Side-chain swaps in a minibinder against a DUF4325 domain-containing protein

A serine near the start of a helix offered both its hydroxyl group and its backbone to an approaching partner. It belonged to the target, a DUF4325 domain-containing protein from Gammaproteobacteria, at a site that also took in neighbouring strands and a loop. The binder was a helical miniprotein of 84 residues. All structures were predicted, and every effect on binding was a computed judgement of the modelled interface rather than a measurement.

Target sequence: MNDLIKNTHMNTVTLDFTSGDMADISLFTGRKNGRKAKQYFNVKNGDRFIFIANDYQVITSSYFLGLVGEELTTLLKKLNNINDLLLRVDFTQLNEVSQNECVRAIKRGLSENELLL

Starting binder: DEEEEDDREDRVEAVIELFLREKSAEEFLRRAERSVRRQYSPEKAKRLLKVLKRIAASMASPENKRRLVSELRRILRALFRAIQ

Predicted starting complex, target first:
């Protein structure tokens, strides 16, 4: 069934905190730090987002918003549904706290950005 | 501004979460120190780590960690505000 959903046409953006220079960092906080990390991860617009981190790595809502907030807003406008956006974001490889922070960033953070329009 | 306030609160809660997750004070300090030294000037990092070392010393009992969270939150809020 999933191969009939055009998964082959989706741009997937993967943010892997377990490799390279990020692997030895345990706390990912701050919207400015998230924005700076766009260059490291080479973040681009996409149709699916996958986050991968070690269990010891804590990522906060503000960091998520800085890192991918613009790109998730673009996808949200395409989907026009926050719940559909949540289905496009795979945070299951994050620890429980970081998963909750990612969901909070999407539900609260992106909605606040829309209200500022 | 509100962005800096949100970032400060996020930093506080992230440190608390690392404290709650780590089984030993040594692991908590090693992970916290690496992150702090990457994010703060040497002077600010030194002040932060002095306080984090005292927090780590209170990890004597896993059962007491939850009781300490409220006090740790207050301490961390004051600390991050002071070193801003």
């Amino acid at each position: 069934m999933n191969d009939l959903i055009k998964n082959t046409h989706m741009n997937t953006v993967t943010l892997d905190f377990t490799s390279g220079d990020m692997a030895d960092i345990s706390l990912f906080t701050g919207r400015k730090n998230g924005r700076k990390a766009k260059q490291y991860f080479n973040v681009k617009n996409g149709d699916r987002f996958i986050f991968i981190a070690n269990d010891y790595q804590v990522i906060t809502s503000s960091y998520f918003l800085g890192l991918v907030g613009e790109e998730l807003t673009t996808l949200l406008k395409k989907l026009n549904n926050i719940n559909d956006l949540l289905l496009r974001v795979d945070f299951t490889q994050l620890n429980e706290v970081s998963q909750n922070e990612c969901v909070r960033a999407i539900k609260r953070g992106l909605s606040e950005n829309e209200l500022l329009l | 501004d509100e962005e800096e306030e949100d970032d400060r609160e996020d930093r506080v809660e992230a440190v608390i979460e690392l404290f709650l997750r780590e089984k030993s004070a040594e692991e908590f300090l090693r992970r916290a120190e690496r992150s702090v030294r990457r994010q703060y000037s040497p002077e600010k990092a030194k002040r932060l780590l002095k306080v984090l070392k005292r927090i780590a010393a209170s990890m004597a009992s896993p059962e007491n960690k939850r009781r300490l969270v409220s006090e740790l939150r207050r301490i961390l809020r004051a600390l991050f505000r002071a070193i801003q």

At the outset, the binder's first helix presented Asp7 and Asp10 to that serine, target Ser62, while its second helix lay along target Asp24 to Leu27. Each round made one or more swaps in the incumbent, the best binder so far.

Round 1 made p.Arg31Lys in the second helix, where the arginine had rested against target Ser26 and Tyr56. For binding to the target, the swap was predicted to be harmful, and it was dropped. The variant could not be placed reliably. Lysine lacks arginine's flat guanidinium group, which may have mattered for packing in this particular background.

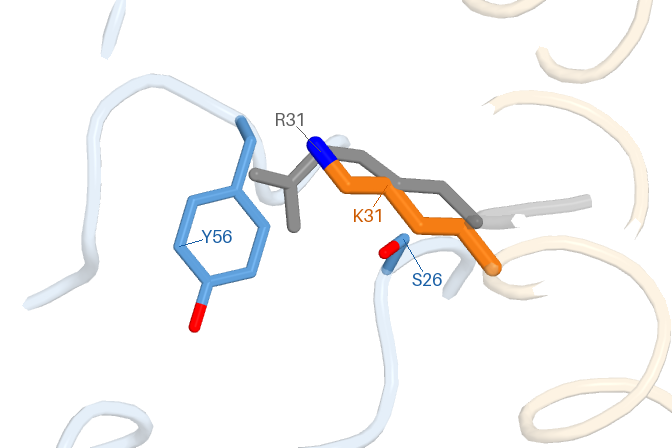
Binder p.Arg31Lys near target Ser26 and Tyr56, with the old side chain in gray, the new one in orange and target residues in blue. Dashes in these pictures mark polar contacts in a single prediction; a bond that most other predictions lack is treated as absent in the text.

Round 2 shortened Glu3, a first-helix residue that touched target Arg31 and formed a salt bridge with target Arg35. The prediction for p.Glu3Asp: no change in binding, so the incumbent stayed. Asp3 paired with target Arg31 instead, and binder Asp10 gained a hydrogen bond to target Ser61. One salt bridge apparently stood in for another.

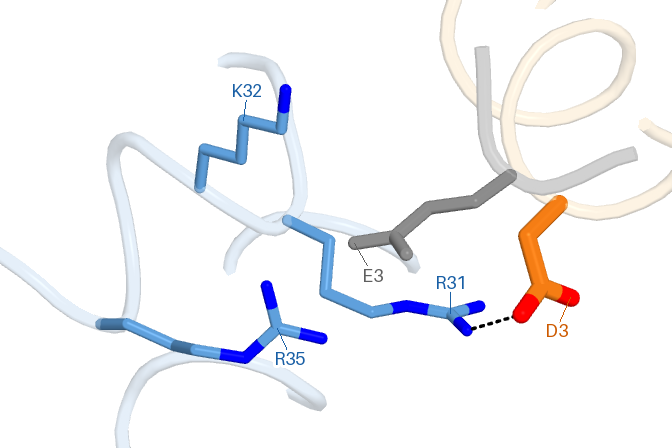
Binder p.Glu3Asp with target Arg31, Lys32 and Arg35.

Round 3 combined p.Asp6Gln, p.Asp10Gln, p.Arg21Asp and p.Glu22Leu. Binder Asp10 had hydrogen-bonded to target Ser62 and paired with target Arg104, and binder Arg21 had paired with target Asp55; the other two residues only grazed the surface. With these swaps, the binder was predicted to rank below the incumbent, and they were discarded. No dependable pose emerged. Neutralizing one salt-bridge partner and reversing another were plausible causes, though neither was tested alone.

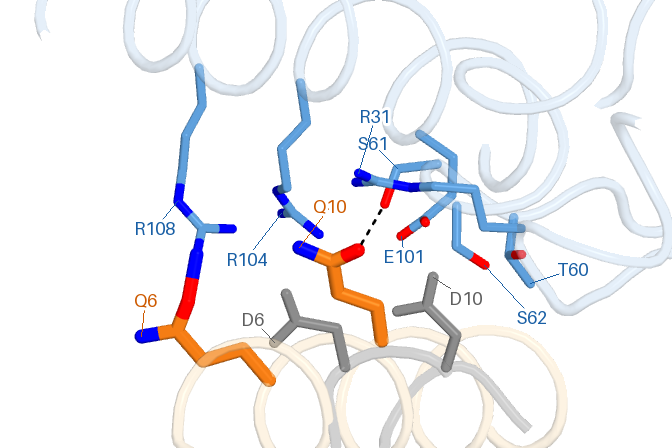
Binder p.Asp10Gln and p.Asp6Gln with target Arg31, Thr60, Ser62 and Arg104.

Round 4 brought together p.Asp10Gln, p.Arg21Ala, p.Arg31Tyr and p.Arg34Lys. The first two altered the partners of target Arg104 and Asp55, while the others replaced arginines lying against target Ser26, Tyr56 and Asp24. The set was computed to harm binding and was not kept. Its placement was uncertain, so lost charge pairing could not be separated from disturbed packing along the second helix.

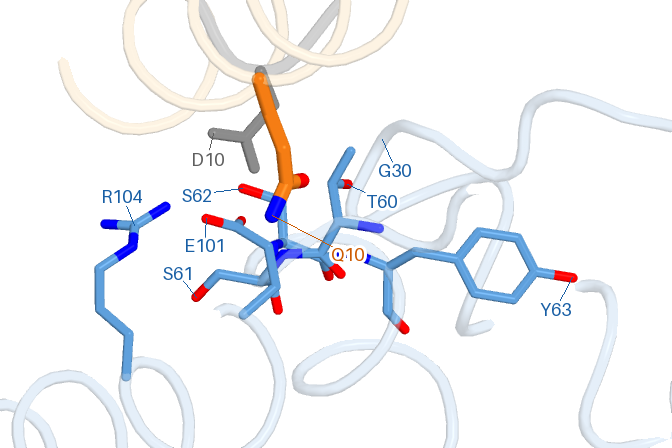
Binder p.Asp10Gln, laid onto the earlier pose, with target Thr60, Ser61, Ser62 and Arg104.

Round 5 paired p.Asp10Ala, at the acid facing target Ser62 and Arg104, with p.Arg38Lys, at a second-helix residue touching target Ile25. The modelled result: a worse binder, leaving the starting design in place. There was no trustworthy complex to inspect. Alanine cannot make the hydrogen bonds of a carboxylate, which offered one explanation, but the lysine may also have contributed.

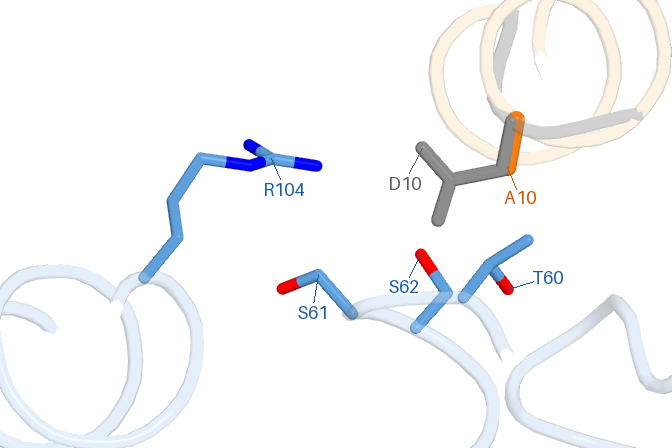
Binder p.Asp10Ala, superimposed on the earlier pose, with target Thr60, Ser61, Ser62 and Arg104.

Round 6 made p.Asp10Glu alone. Besides engaging target Ser62 and Arg104, the aspartate had leaned on target Thr60 and sat near the like charge of target Glu101. With this swap, the binder was predicted to rank far above the incumbent, and it took over. Glu10 preserved those interactions, added a hydrogen bond to target Thr60 and packed against target Ser61 and Ser62. The extra methylene probably let the carboxylate settle more fully at the start of the target helix, where exposed backbone amides and nearby hydroxyls suit a negative charge.

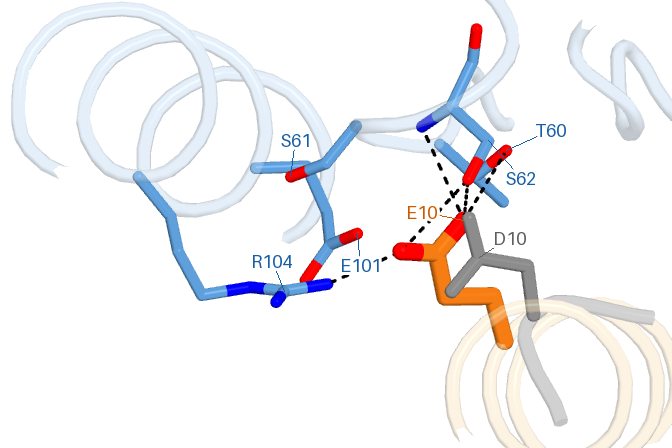
Binder p.Asp10Glu with target Thr60, Ser61, Ser62, Glu101 and Arg104.

Round 7 introduced p.Ala14Arg and p.Arg31Met into the Glu10 design. Binder Ala14, in the first helix, had touched target Val58, and binder Arg31 still met target Ser26 and Tyr56. For binding, the pair was predicted to be very harmful, and it was rejected. No reliable arrangement was found. A long, charged arginine may not have fitted where a methyl group faced a hydrophobic residue, although the methionine's share was unknown.

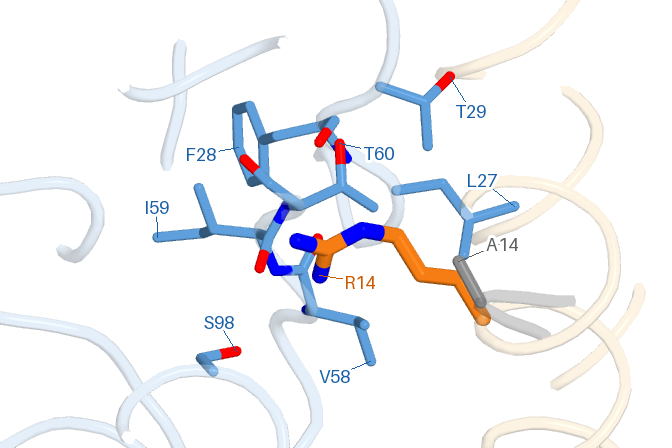
Binder p.Ala14Arg, laid onto the earlier pose, with target Leu27, Thr29, Val58 and Thr60.

Round 8 made p.Lys46Arg in the third helix, at a position without persistent target contact. The computed verdict: no change in binding, and Lys46 was retained. The arginine likewise stayed clear of the target, and binder Arg38 lost its contact with target Met22 at no evident cost.

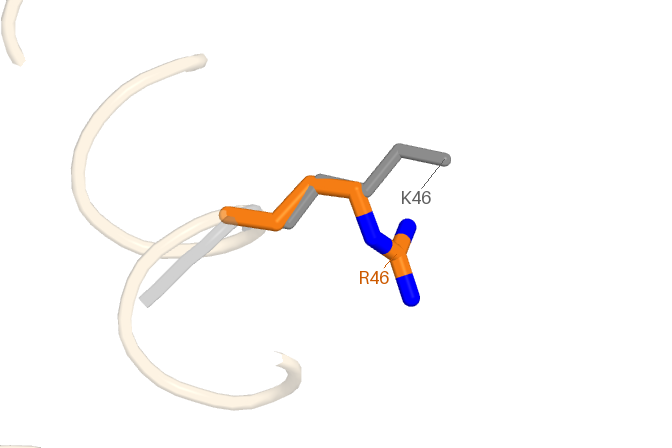
Binder p.Lys46Arg, with no target residue near enough to draw.

Round 9 coupled p.Glu10Asp with p.Ala14Ser, changing the residue that engaged target Thr60 to Ser62 and the one beside target Val58. With both swaps, the binder was expected to fall far below the incumbent, which stood. The pose was unresolved. Undoing round 6 could have sufficed to explain the loss, so little could be concluded about serine at position 14.

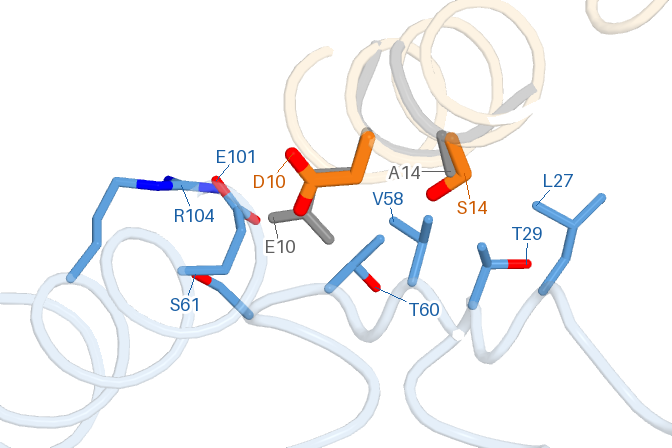
Binder p.Glu10Asp and p.Ala14Ser, overlaid on the earlier pose, with target Leu27, Val58, Thr60 and Arg104.

Round 10 made p.Asp1Asn at the binder's tip, which had no lasting target contact, and p.Glu10Gly at the acid bonded to target Thr60 and Ser62. The predicted effect on binding was severely harmful, and neither swap survived. Asn1 remained out of contact, while Gly10 merely brushed target Thr60. Loss of the carboxylate's interactions was the likely cause, perhaps compounded by glycine's tendency to loosen helices.

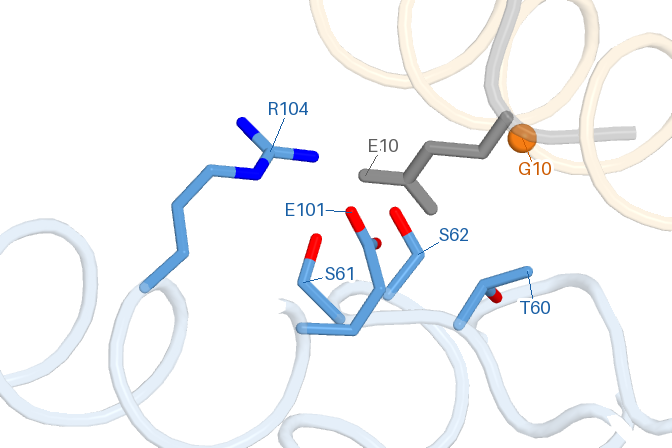
Binder p.Glu10Gly with target Thr60, Ser61, Ser62, Glu101 and Arg104.

Round 11 combined p.Arg38Phe with p.Ser61Ala. Binder Arg38 had hydrogen-bonded to the backbone of target Asp21 and lain against target Met22 and Ile25, whereas the binder's own Ser61 occupied a loop off the interface. The prediction: a better binder, and both swaps were carried forward. Phe38 gave up the hydrogen bond but kept both hydrophobic partners, and binder Arg21 ceased to pack against target Asp55. An aromatic ring plausibly suited methionine and isoleucine better than a charged group had, though the loop swap could have contributed.

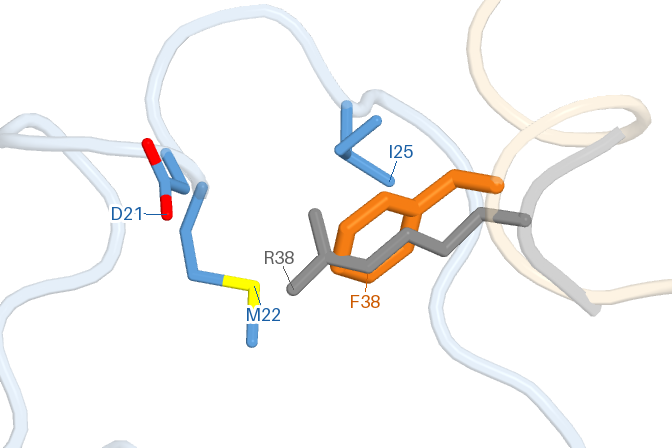
Binder p.Arg38Phe with target Asp21, Met22 and Ile25.

Round 12 made p.Asp6Arg in the first helix and p.Leu49Ile in the third; neither old residue consistently touched the target. With these swaps, the binder ranked above the incumbent in predicted binding and replaced it. Ile49 made no steady contact, and Arg6 came near target Arg104, an ordinarily unfavorable meeting of like charges. Binder Gln39 gained a hydrogen bond to the backbone of target Thr29, while binder Asp7 lost one to target Ser62. These mixed changes did not explain the gain.

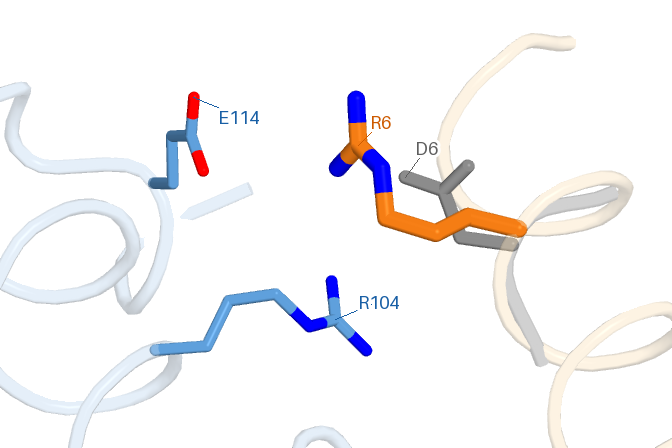
Binder p.Asp6Arg with target Arg104 and Glu114.

Round 13 comprised p.Glu13Gln, p.Lys23Pro, p.Arg31Lys and p.Leu68Val. Of the old residues, only binder Arg31 had regular target partners, Ser26 and Tyr56. For binding to the target, the combination was predicted to be beneficial, and all four swaps were kept. Lys31 scarcely reached target Ser26, and the other three stayed off the interface. Among several shifts elsewhere, binder Arg11 and Phe38 picked up target Gly30 and Asp21, respectively, while binder Glu17 left target Val97. Since p.Arg31Lys alone had fared worse in round 1, its cost was either dependent on background or outweighed here, perhaps by proline stiffening the binder's loop.

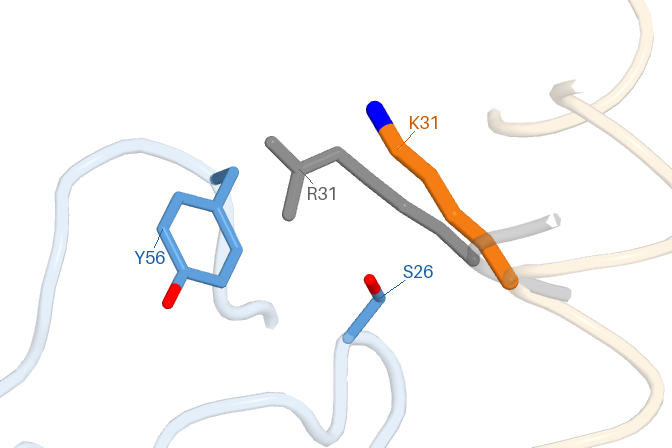
Binder p.Arg31Lys with target Ser26 and Tyr56.

Round 14 applied p.Glu3Arg, p.Arg6Ser, p.Asp7Leu and p.Arg34Lys. Binder Glu3 had formed a salt bridge with target Arg31, whose backbone was hydrogen-bonded to binder Asp7. Binder Arg34 had paired with target Asp24, and binder Arg6 had only skimmed target Glu112. The computed outcome: a far worse binder, which was set aside. It had no credible pose, but replacing two acids near target Arg31 with a positive and a nonpolar side chain would be expected to introduce repulsion and remove a hydrogen bond. No single swap could be blamed.

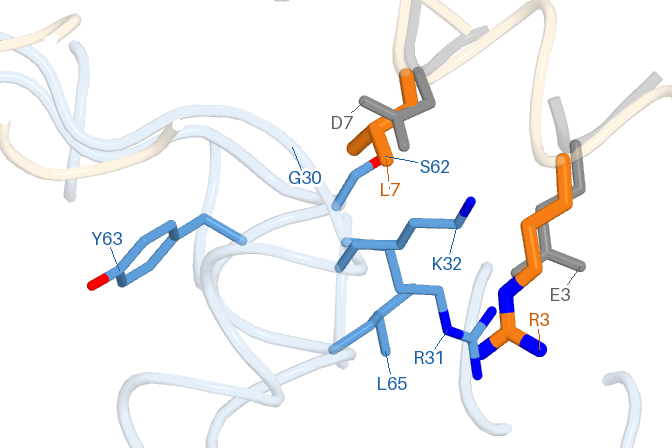
Binder p.Asp7Leu and p.Glu3Arg, laid onto the earlier pose, with target Gly30, Arg31, Lys32 and Ser62.

Round 15 reversed two charges with p.Arg54Glu and p.Arg67Glu, at third- and fourth-helix positions lacking stable target contacts. So modified, the binder was predicted to rank below the incumbent, and the arginines stayed. Neither glutamate engaged the target. Binder Glu10 and Ser35 lost packing against target Ser61 and Leu27, respectively, while binder Gln39 reached target Asn33. The effect was presumably indirect, through overall charge or the arrangement of the helices.

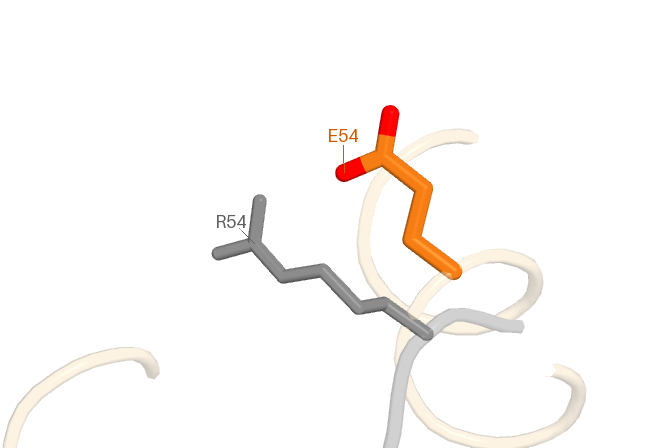
Binder p.Arg54Glu, with no target residue within drawing range.

Round 16 trimmed two leucines that did not engage the target, through p.Leu48Ala in the third helix and p.Leu72Val in the fourth. For predicted binding, the pair was inconsequential, and it was not adopted. The smaller residues also lay off the interface, and a new contact between binder Gln39 and target Asn33 brought no apparent advantage.

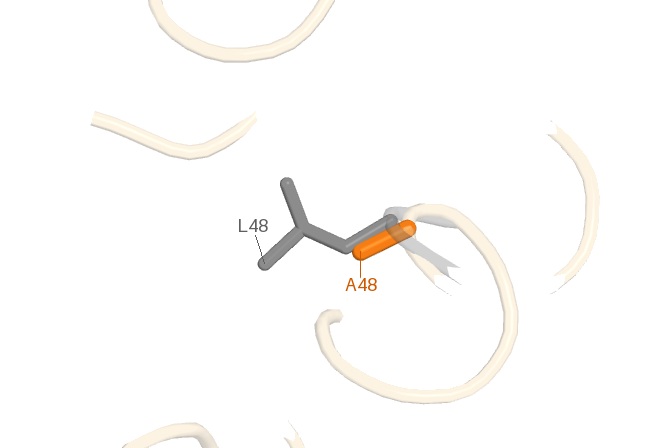
Binder p.Leu48Ala, with no target residue close enough to appear.

Round 17 made p.Phe19Met in the first helix and p.Arg66Glu in the fourth, again at positions with no sustained target contact. The modelled result: no change in binding, and no change of incumbent. Neither replacement found a target partner, consistent with the neutral outcome.

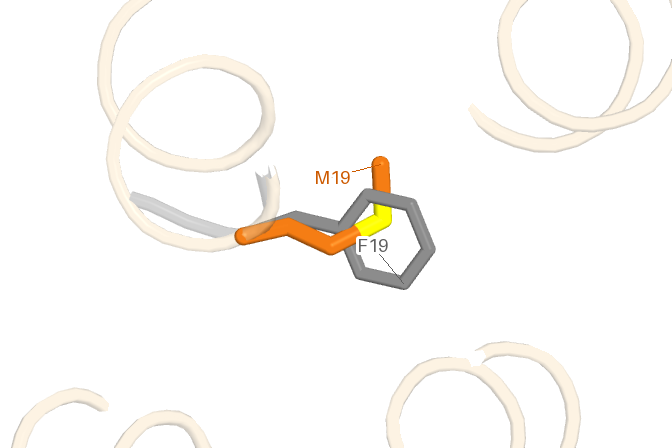
Binder p.Phe19Met, with no target residue near enough to show.

Round 18 joined p.Glu10Asp to p.Phe38Tyr. The glutamate had hydrogen-bonded to target Thr60 and Ser62, and the phenylalanine had covered target Asp21, Met22 and Ile25. With these swaps, the binder was predicted to rank far below the incumbent, and both were rejected. The variant could not be positioned with confidence. As in round 9, the shorter acid was the likeliest cause, although a penalty from the tyrosine hydroxyl could not be excluded.

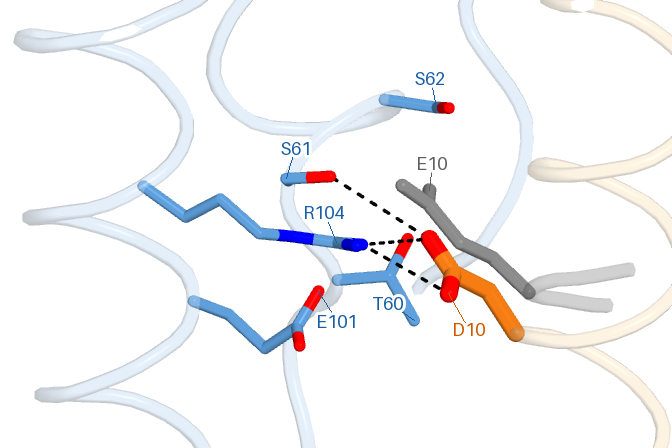
Binder p.Glu10Asp with target Thr60, Ser61, Ser62, Glu101 and Arg104.

The best design overall was the one from round 13, which had a confidently modelled interface and was predicted to bind far better than the start. It carried p.Asp6Arg, p.Asp10Glu, p.Glu13Gln, p.Lys23Pro, p.Arg31Lys, p.Arg38Phe, p.Leu49Ile, p.Ser61Ala and p.Leu68Val.

Final binder: DEEEERDREERVQAVIELFLREPSAEEFLRKAERSVRFQYSPEKAKRLIKVLKRIAASMAAPENKRRVVSELRRILRALFRAIQ

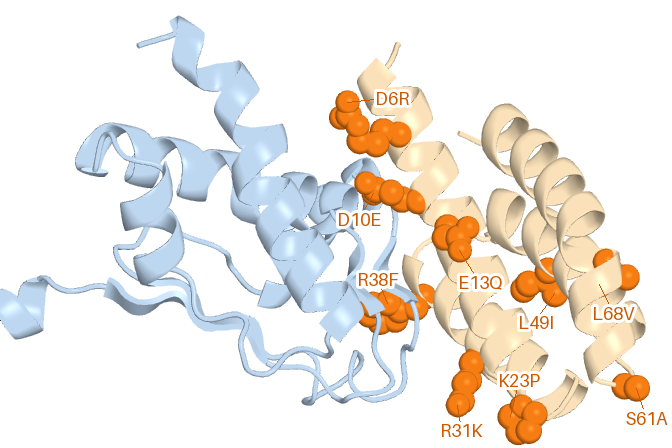
The whole final complex, with the target in pale blue, the binder in pale orange and side chains that differ from the start as orange spheres.

Above all, the predictions favored a glutamate at binder position 10, long enough to hydrogen-bond to both target Thr60 and Ser62; this was the only gain traced to a single swap. Along the same helix, the preferred design kept acids at positions 3 and 7 for the side chain and backbone of target Arg31. It also placed Arg11 against target Thr29 and Gly30, and the nonpolar Ala14 and Leu18 against target Leu27. On the binder's second helix, Arg34 paired with target Asp24, Phe38 met target Met22 and Ile25, and the polar Ser35 and Gln39, never varied, bonded to the backbone around target Leu27.

The predictions disfavored shortening or removing the acid at binder position 10. On the weaker evidence of combined swaps, they also argued against a bulky charged residue at position 14, loss of the acids facing target Arg31, and conversion of binder Arg54 and Arg67 to acids, even though those two lay outside the interface.